# Editing a helical minibinder against a SnoaL-like protein

The starting design is a 64-residue minibinder that rests its second and third helices against the target, a SnoaL-like domain-containing protein. All structures and binding effects described here are computed, not measured.

Target sequence: MGISNETVRRIFSHLESGSGDAFFRHVADDVDWTVQGTHPLAGRYRSKQDFHAHTFARLNRVLPGGTQLHVESVLTDGDWAVVELRSHATAMNGMRFDNRYCWVMRFANEVIVEVRAYLDSALVQELIDENEG

Starting design: SIEELKEEVDRLARKARETGRDEDWREALRVLYELYKAAKAAGLDVEEILERIAEIVKEYNRRQ

Co-folded model of the target and the binder:
């Protein structure tokens, strides 16, 4: 039996409610998380701690009001899920960080063990260039 | 000047509160961020400016 759409939506509801800690309890400590692109946050992270430090924590420093995430769609097939997300945030310099994401994920026992994340790289590049000063 | 930027931020923040328009909030933040960059380049303590940026962003978010 694979991962259900309902279970994925329940796990991601933590991100929609701003409960990042609750969401990350569903991410394996040794998750294999690739952020696609050539922007400063891109890379392959082989632990939850490294992923969080190089992405969420870095973003939080330039997005002082936090980031609101919304699930646009969930598709599931076996142990795999595809989740489309959008974000809403305001950066320190007033620019909007309204990005869109497609996360392709593999689950083991309701725990995320692999992620390939696609996003608007140009917007991330602009955010970092204009707000990490 | 830094003092001129401080006065302008106060004016723009008041305008944003009165109008509620997104562009007015973002203009207030843009000028406040220019103040941050000017103060930082001058070697001044920027912590209060950063706190003010965060406060305005949070206020803007609450009004949306």
């Amino acid at each position: 039996m694979g991962i259900s759409n309902e279970t994925v939506r329940r796990i991601f509801s933590h991100l929609e409610s701003g409960s990042g800690d609750a969401f990350f309890r569903h991410v394996a400590d040794d998750v294999d998380w690739t952020v696609q692109g050539t922007h400063p946050l891109a890379g392959r992270y082989r632990s939850k701690q490294d992923f969080h430090a190089h992405t969420f924590a870095r973003l939080n420093r330039v997005l002082p009001g936090g980031t609101q995430l919304h699930v646009e769609s969930v598709l599931t097939d076996g142990d795999w899920a595809v989740v489309e997300l959008r974000s809403h945030a305001t950066a320190m310099n007033g620019m909007r960080f309204d990005n869109r994401y497609c996360w392709v994920m593999r689950f083991a026992n309701e725990v995320i063990v692999e992620v390939r994340a696609y996003l608007d790289s140009a917007l991330v590049q602009e955010l970092i260039d204009e707000n990490e000063g | 000047s830094i003092e001129e930027l401080k006065e302008e931020v106060d004016r723009l923040a008041r305008k944003a509160r009165e109008t509620g328009r997104d562009e007015d909030w973002r203009e207030a933040l843009r000028v406040l961020y220019e103040l941050y960059k000017a103060a930082k380049a001058a070697g001044l303590d920027v912590e209060e400016i950063l706190e003010r940026i965060a406060e305005i962003v949070k206020e803007y978010n609450r009004r949306q």

On helix 2, the binder's R26 lies against target G94 and R96, and L29 against target G94. Y33 covers target M92 and N93 and hydrogen-bonds to the backbone of target E130 and N131, while K40 bonds to that of target G133. On helix 3, I53 meets target M92, V57 meets target P64 and T90, and Y60 also leans on T90. The binder's last residue, Q64, hydrogen-bonds to target R96.

Each round edits the binder and compares the result with the parent, the best design so far.

## The end of helix 3

Round 1 makes N61D, which is predicted to bind more tightly. The asparagine only grazes target G65 and T90, whereas the aspartate hydrogen-bonds to T90 and forms a salt bridge with target R96. Placing a negative charge by that arginine, with almost no change in size, probably explains the gain. Elsewhere, the binder's K58 settles against target G65, and Y33 gives up its bond to target E130. This design becomes the parent.

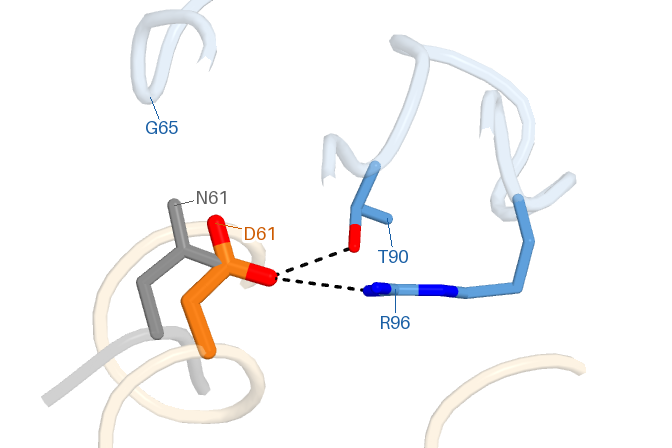
N61D beside target G65, T90 and R96, with the old side chain gray, the new one orange and the target's residues blue. Each close-up shows one of several predicted models, with close polar atoms joined by dashes; the text follows the consensus of the predictions, so the two can differ.

## Helix 2 and the surface around target M92

Round 2 pairs Y33M with A54S, and the result is computed to be strongly unfavorable. The parent's Y33 lies across target M92, N93 and N131 and bonds to the N131 backbone, while A54 on helix 3 just brushes target P64. The variant cannot be placed reliably on the target, so its contacts are unknown. Trading a flat ring for a flexible chain is the likelier cause, though the serine may contribute.

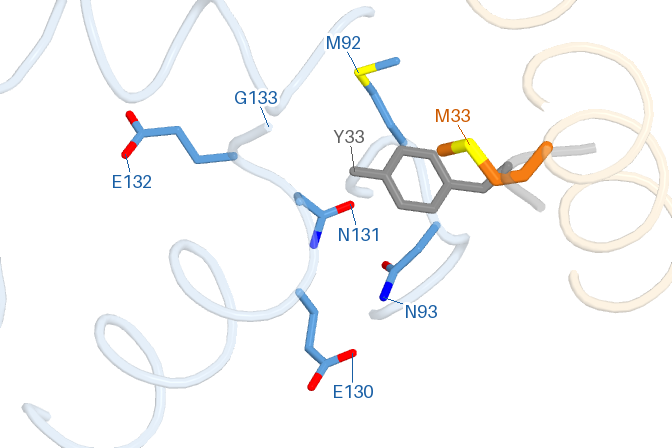
Y33M near target M92, N93 and N131.

Round 3 tries Y33K alone. It is predicted to bind much more weakly, with no dependable bound arrangement. This time the loss belongs to position 33: lysine presumably cannot match the ring's broad contact with target M92, N93 and N131, and it brings a charge that is costly to bury.

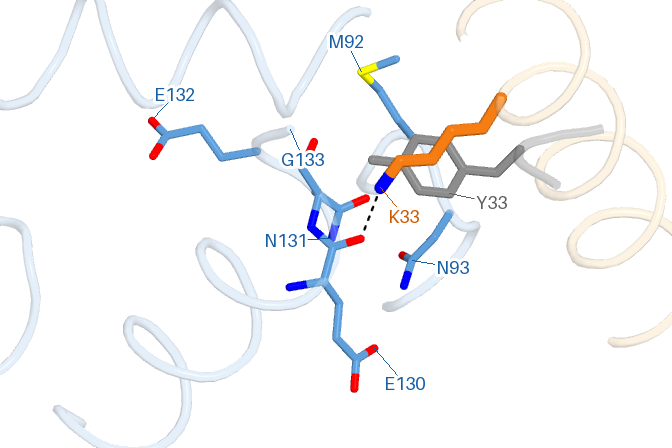
Y33K near target M92, N93 and N131.

In round 4, L29Q, Y33K and V57P together are computed to be highly unfavorable. They remove the leucine on target G94, the ring, and the valine on target P64 and T90, and the variant's placement is uncertain. Proline tends to break helices, but Y33K already causes a large loss alone, so the other edits cannot be judged.

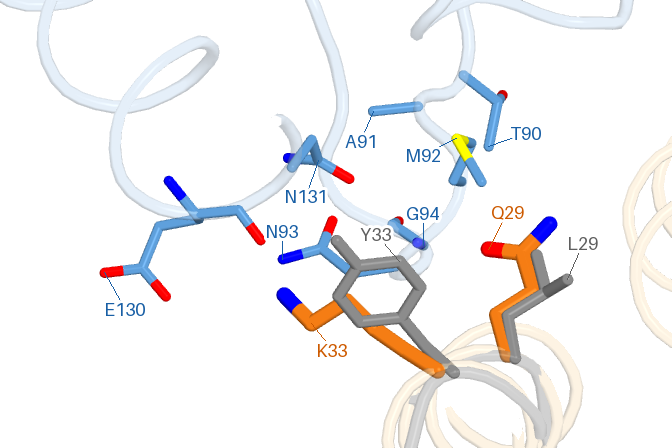
Y33K and L29Q, overlaid on the parent's pose, with target M92, N93, G94 and N131.

Round 5 combines Y33W, Y36M and K40L, and predicted binding is far weaker. In the parent, both tyrosines touch target M92, and K40 bonds to the backbone of target G133. Leucine's side chain cannot make that bond, and tryptophan may be too broad for the site. With no trustworthy complex to inspect, the blame cannot be divided.

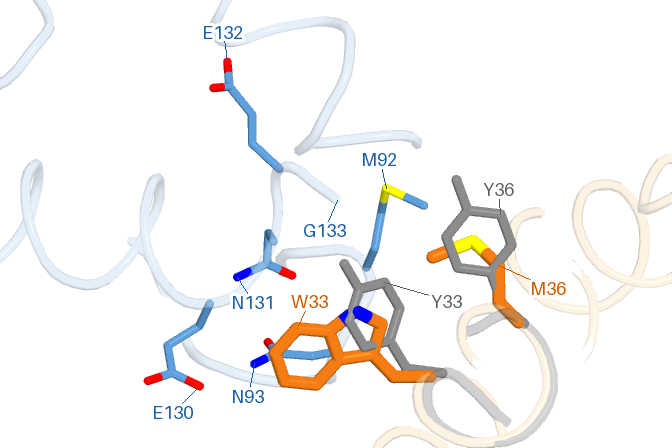
Y33W and Y36M, overlaid on the parent's pose, with target M92, N93, N131 and G133.

R26F and Y33W, in round 6, are also predicted to bind much more weakly and yield no clear binding mode. The parent's R26 only skims target N93 and G94, so suspicion falls on the tryptophan. Being aromatic may not be enough at position 33, although this pair does not isolate the effect.

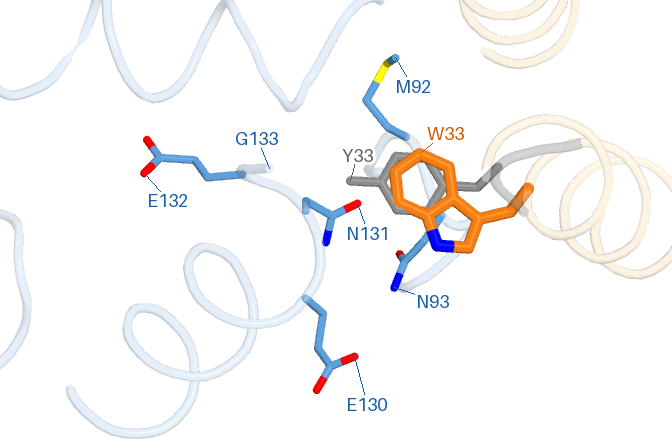
Y33W near target M92, N93 and N131.

## Flanking positions on both helices

Round 7 brings R26N, K40L and K58H, a set computed to be very unfavorable. The edits alter a light touch on target N93 and G94, the bond to target G133 and the contact with target G65. The binder's position becomes uncertain even with Y33 intact, which suggests that residues at the rim matter too.

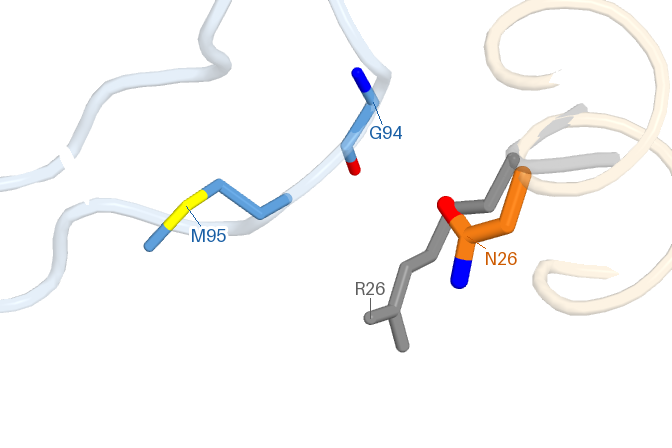
R26N, overlaid on the parent's pose, with target G94 and M95.

Round 8 changes helix 3 with L50I, I53F and K58L, and is predicted to bind far more weakly. In the parent, I53 rests on target M92, L50 grazes the same residue, and K58 lies against target G65. No reliable complex emerges. A phenyl ring might crowd M92, but either of the other edits could be responsible.

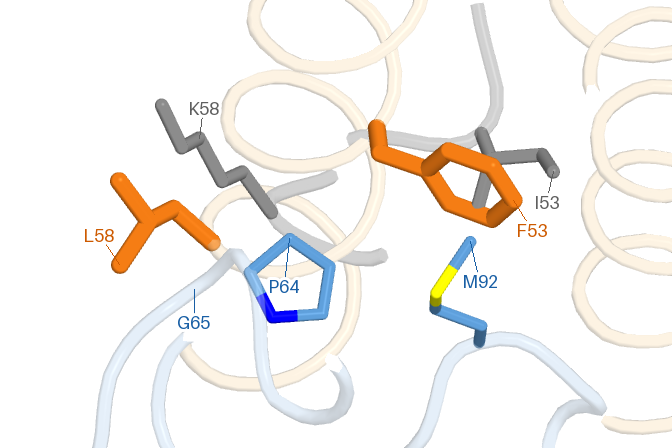
I53F and K58L near target P64, G65 and M92.

For round 9, the edits are R26T, L29K and Y33W, and the computed effect is again strongly unfavorable. The variant has no convincing fit to the target. Besides enlarging the ring, it puts a charge where leucine covered target G94. Glycine has no side chain, so the exposed surface there may suit a snug nonpolar partner better.

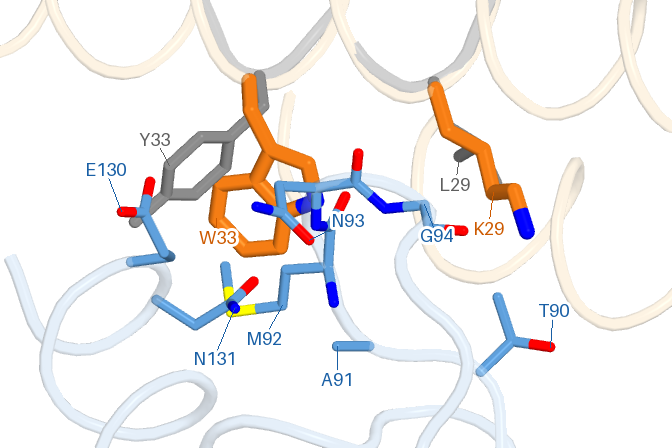
Y33W and L29K, overlaid on the parent's pose, with target M92, N93, G94 and N131.

Round 10 introduces Y33E, A54V and Q64D, giving a design predicted to bind much more weakly. The parent's A54 and Q64 make only glancing contact, with target P64 and R96 respectively. The variant's own contacts are unresolved, but a plausible cause is the glutamate, which removes the ring and brings negative charge near the target's acidic E130 and E132.

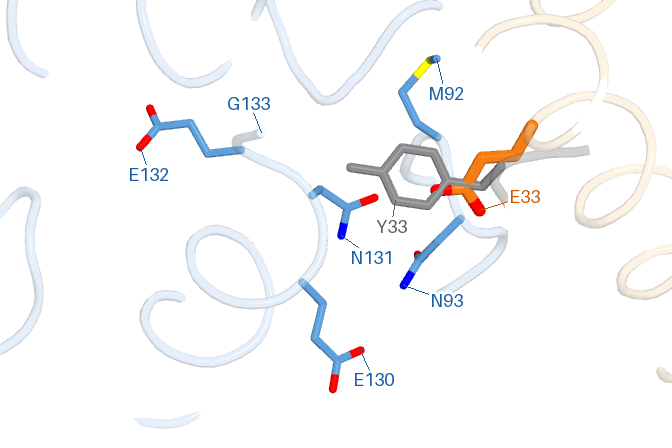
Y33E near target M92, N93, E130, N131 and E132.

## Positions 33 and 53 and the residues around them

Round 11 makes K6R and Y33F, and the pair is computed to be favorable. Position 6, on helix 1, has no lasting contact with the target before or after. Phenylalanine keeps the packing against target M92, N93 and N131 but lacks tyrosine's bond to the N131 backbone. That bond is evidently dispensable, and the six-membered ring seems to be what matters. The contacts do not explain the gain itself, and neither edit is tested alone. Both are carried forward.

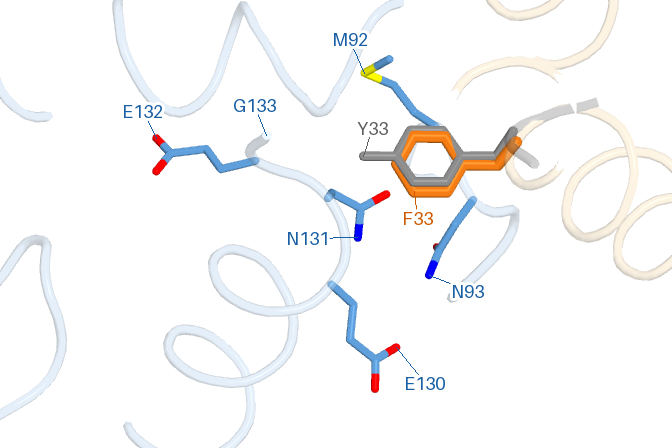
Y33F near target M92, N93 and N131.

With E18R, E27R and I53N, round 12 is predicted to bind more tightly than its parent. Positions 18 and 27, on helices 1 and 2, make no steady target contact as either residue. N53 keeps isoleucine's packing on target M92 and adds a hydrogen bond to its backbone. That bond is the most visible explanation, but the two arginines also make the binder considerably more positive, which could help at a distance. The new parent includes all three edits.

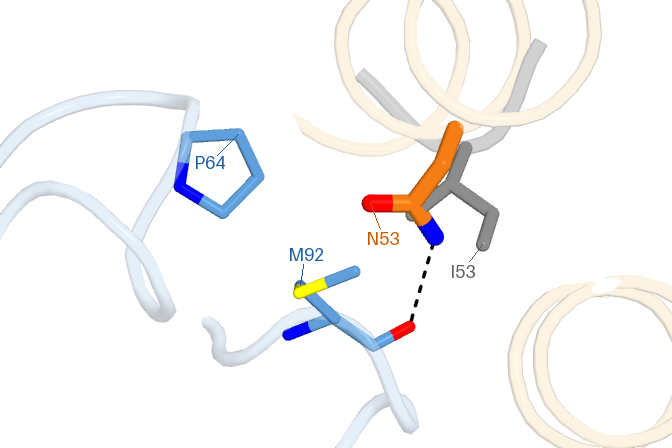
I53N near target P64 and M92.

Round 13 tests R30A on helix 2, and this single edit is computed to be highly unfavorable. R30 only brushes target N93, yet without it the binder has no well-defined place on the target. So light a contact does not explain the loss. The arginine may contribute through its charge or by supporting the binder's own structure.

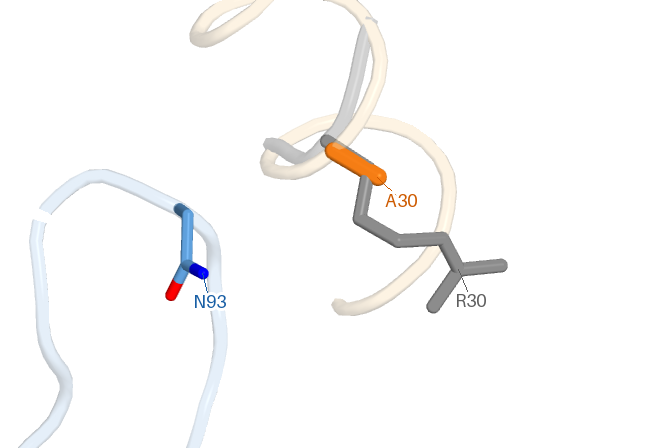
R30A, overlaid on the parent's pose, with target N93.

In round 14, F33Y with N53Q is predicted to bind far more weakly. Tyrosine keeps the ring's contacts and adds bonds to the backbone of target E130 and N131. Glutamine, like asparagine, lies against target M92 and bonds to its backbone. The contacts therefore do not account for the result, and extra hydrogen bonds are no guarantee of a better design. The longer glutamine may fit with more strain, but its effect cannot be separated from the tyrosine's.

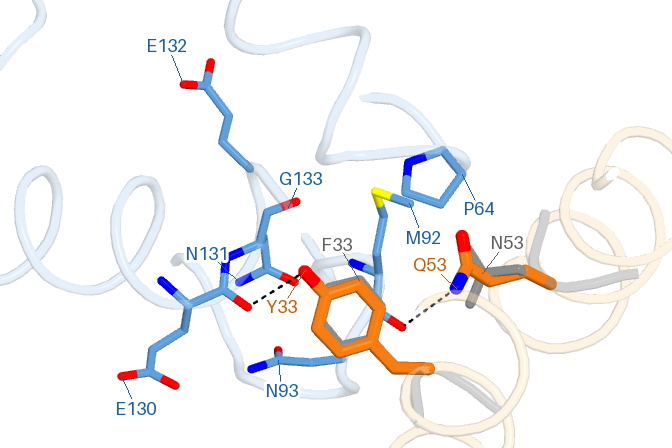
F33Y and N53Q near target M92, N93, E130 and N131.

Round 15 makes N53K alone, and its computed effect is very unfavorable. The parent's short, neutral amide both touches target M92 and bonds to its backbone, while the lysine variant finds no reliable placement. Lysine can donate hydrogen bonds too, so its length or charge is the likely problem.

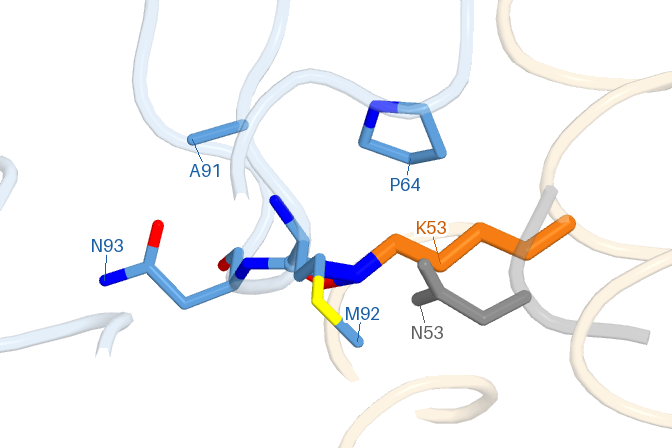
N53K near target P64, A91, M92 and N93.

Round 16 joins R26E, F33Q and N53R, and the design is predicted to bind much more weakly, with its position on the target unresolved. It reverses a charge near target N93, G94 and R96, removes the ring at 33, and places a long cation by target M92. The last two edits resemble earlier losses, though none is isolated here.

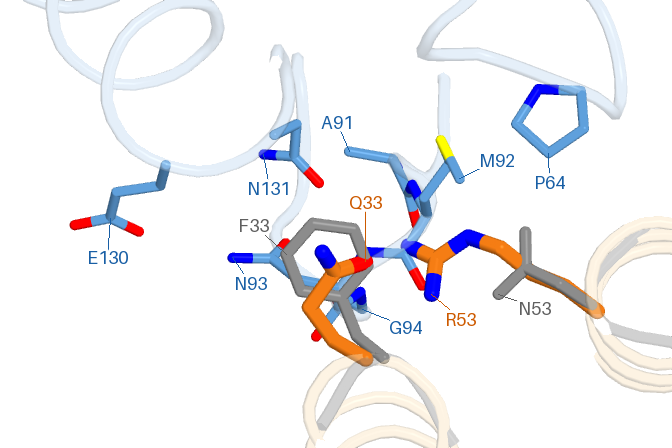
F33Q and N53R, overlaid on the parent's pose, with target M92, N93 and N131.

## The interface as a whole

The best design is the one from round 12, carrying K6R, E18R, E27R, Y33F, I53N and N61D. It is predicted to bind far more tightly than the starting design, and its interface is modelled with confidence.

Final design: SIEELREEVDRLARKARRTGRDEDWRRALRVLFELYKAAKAAGLDVEEILERNAEIVKEYDRRQ

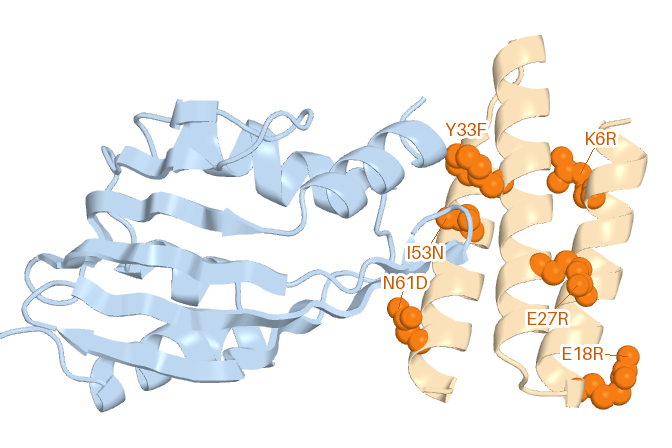
The final complex, with the target pale blue, the binder pale orange and the side chains that differ from the start shown as orange spheres.

For this target, the predictions favor a six-membered aromatic ring at binder position 33, lying across target M92, N93 and N131. Phenylalanine appears in the best design, and tyrosine is workable. At 53 they favor a compact side chain, with asparagine able to bond to the backbone of target M92. At 61 they favor aspartate, which engages target T90 and R96.

Around these positions, the best design keeps L29 on target G94, K40 bonded to target G133, V57 on target P64 and T90, K58 on target G65 and Y60 on target T90. None of these is tested alone. R30 is worth keeping despite its light contact.

The clearest things to avoid, by these predictions, are lysine at 33 or 53 and alanine at 30. With less certainty, since they come only in combinations, the same goes for tryptophan or other flexible side chains at 33 and for longer or bulkier residues at 53.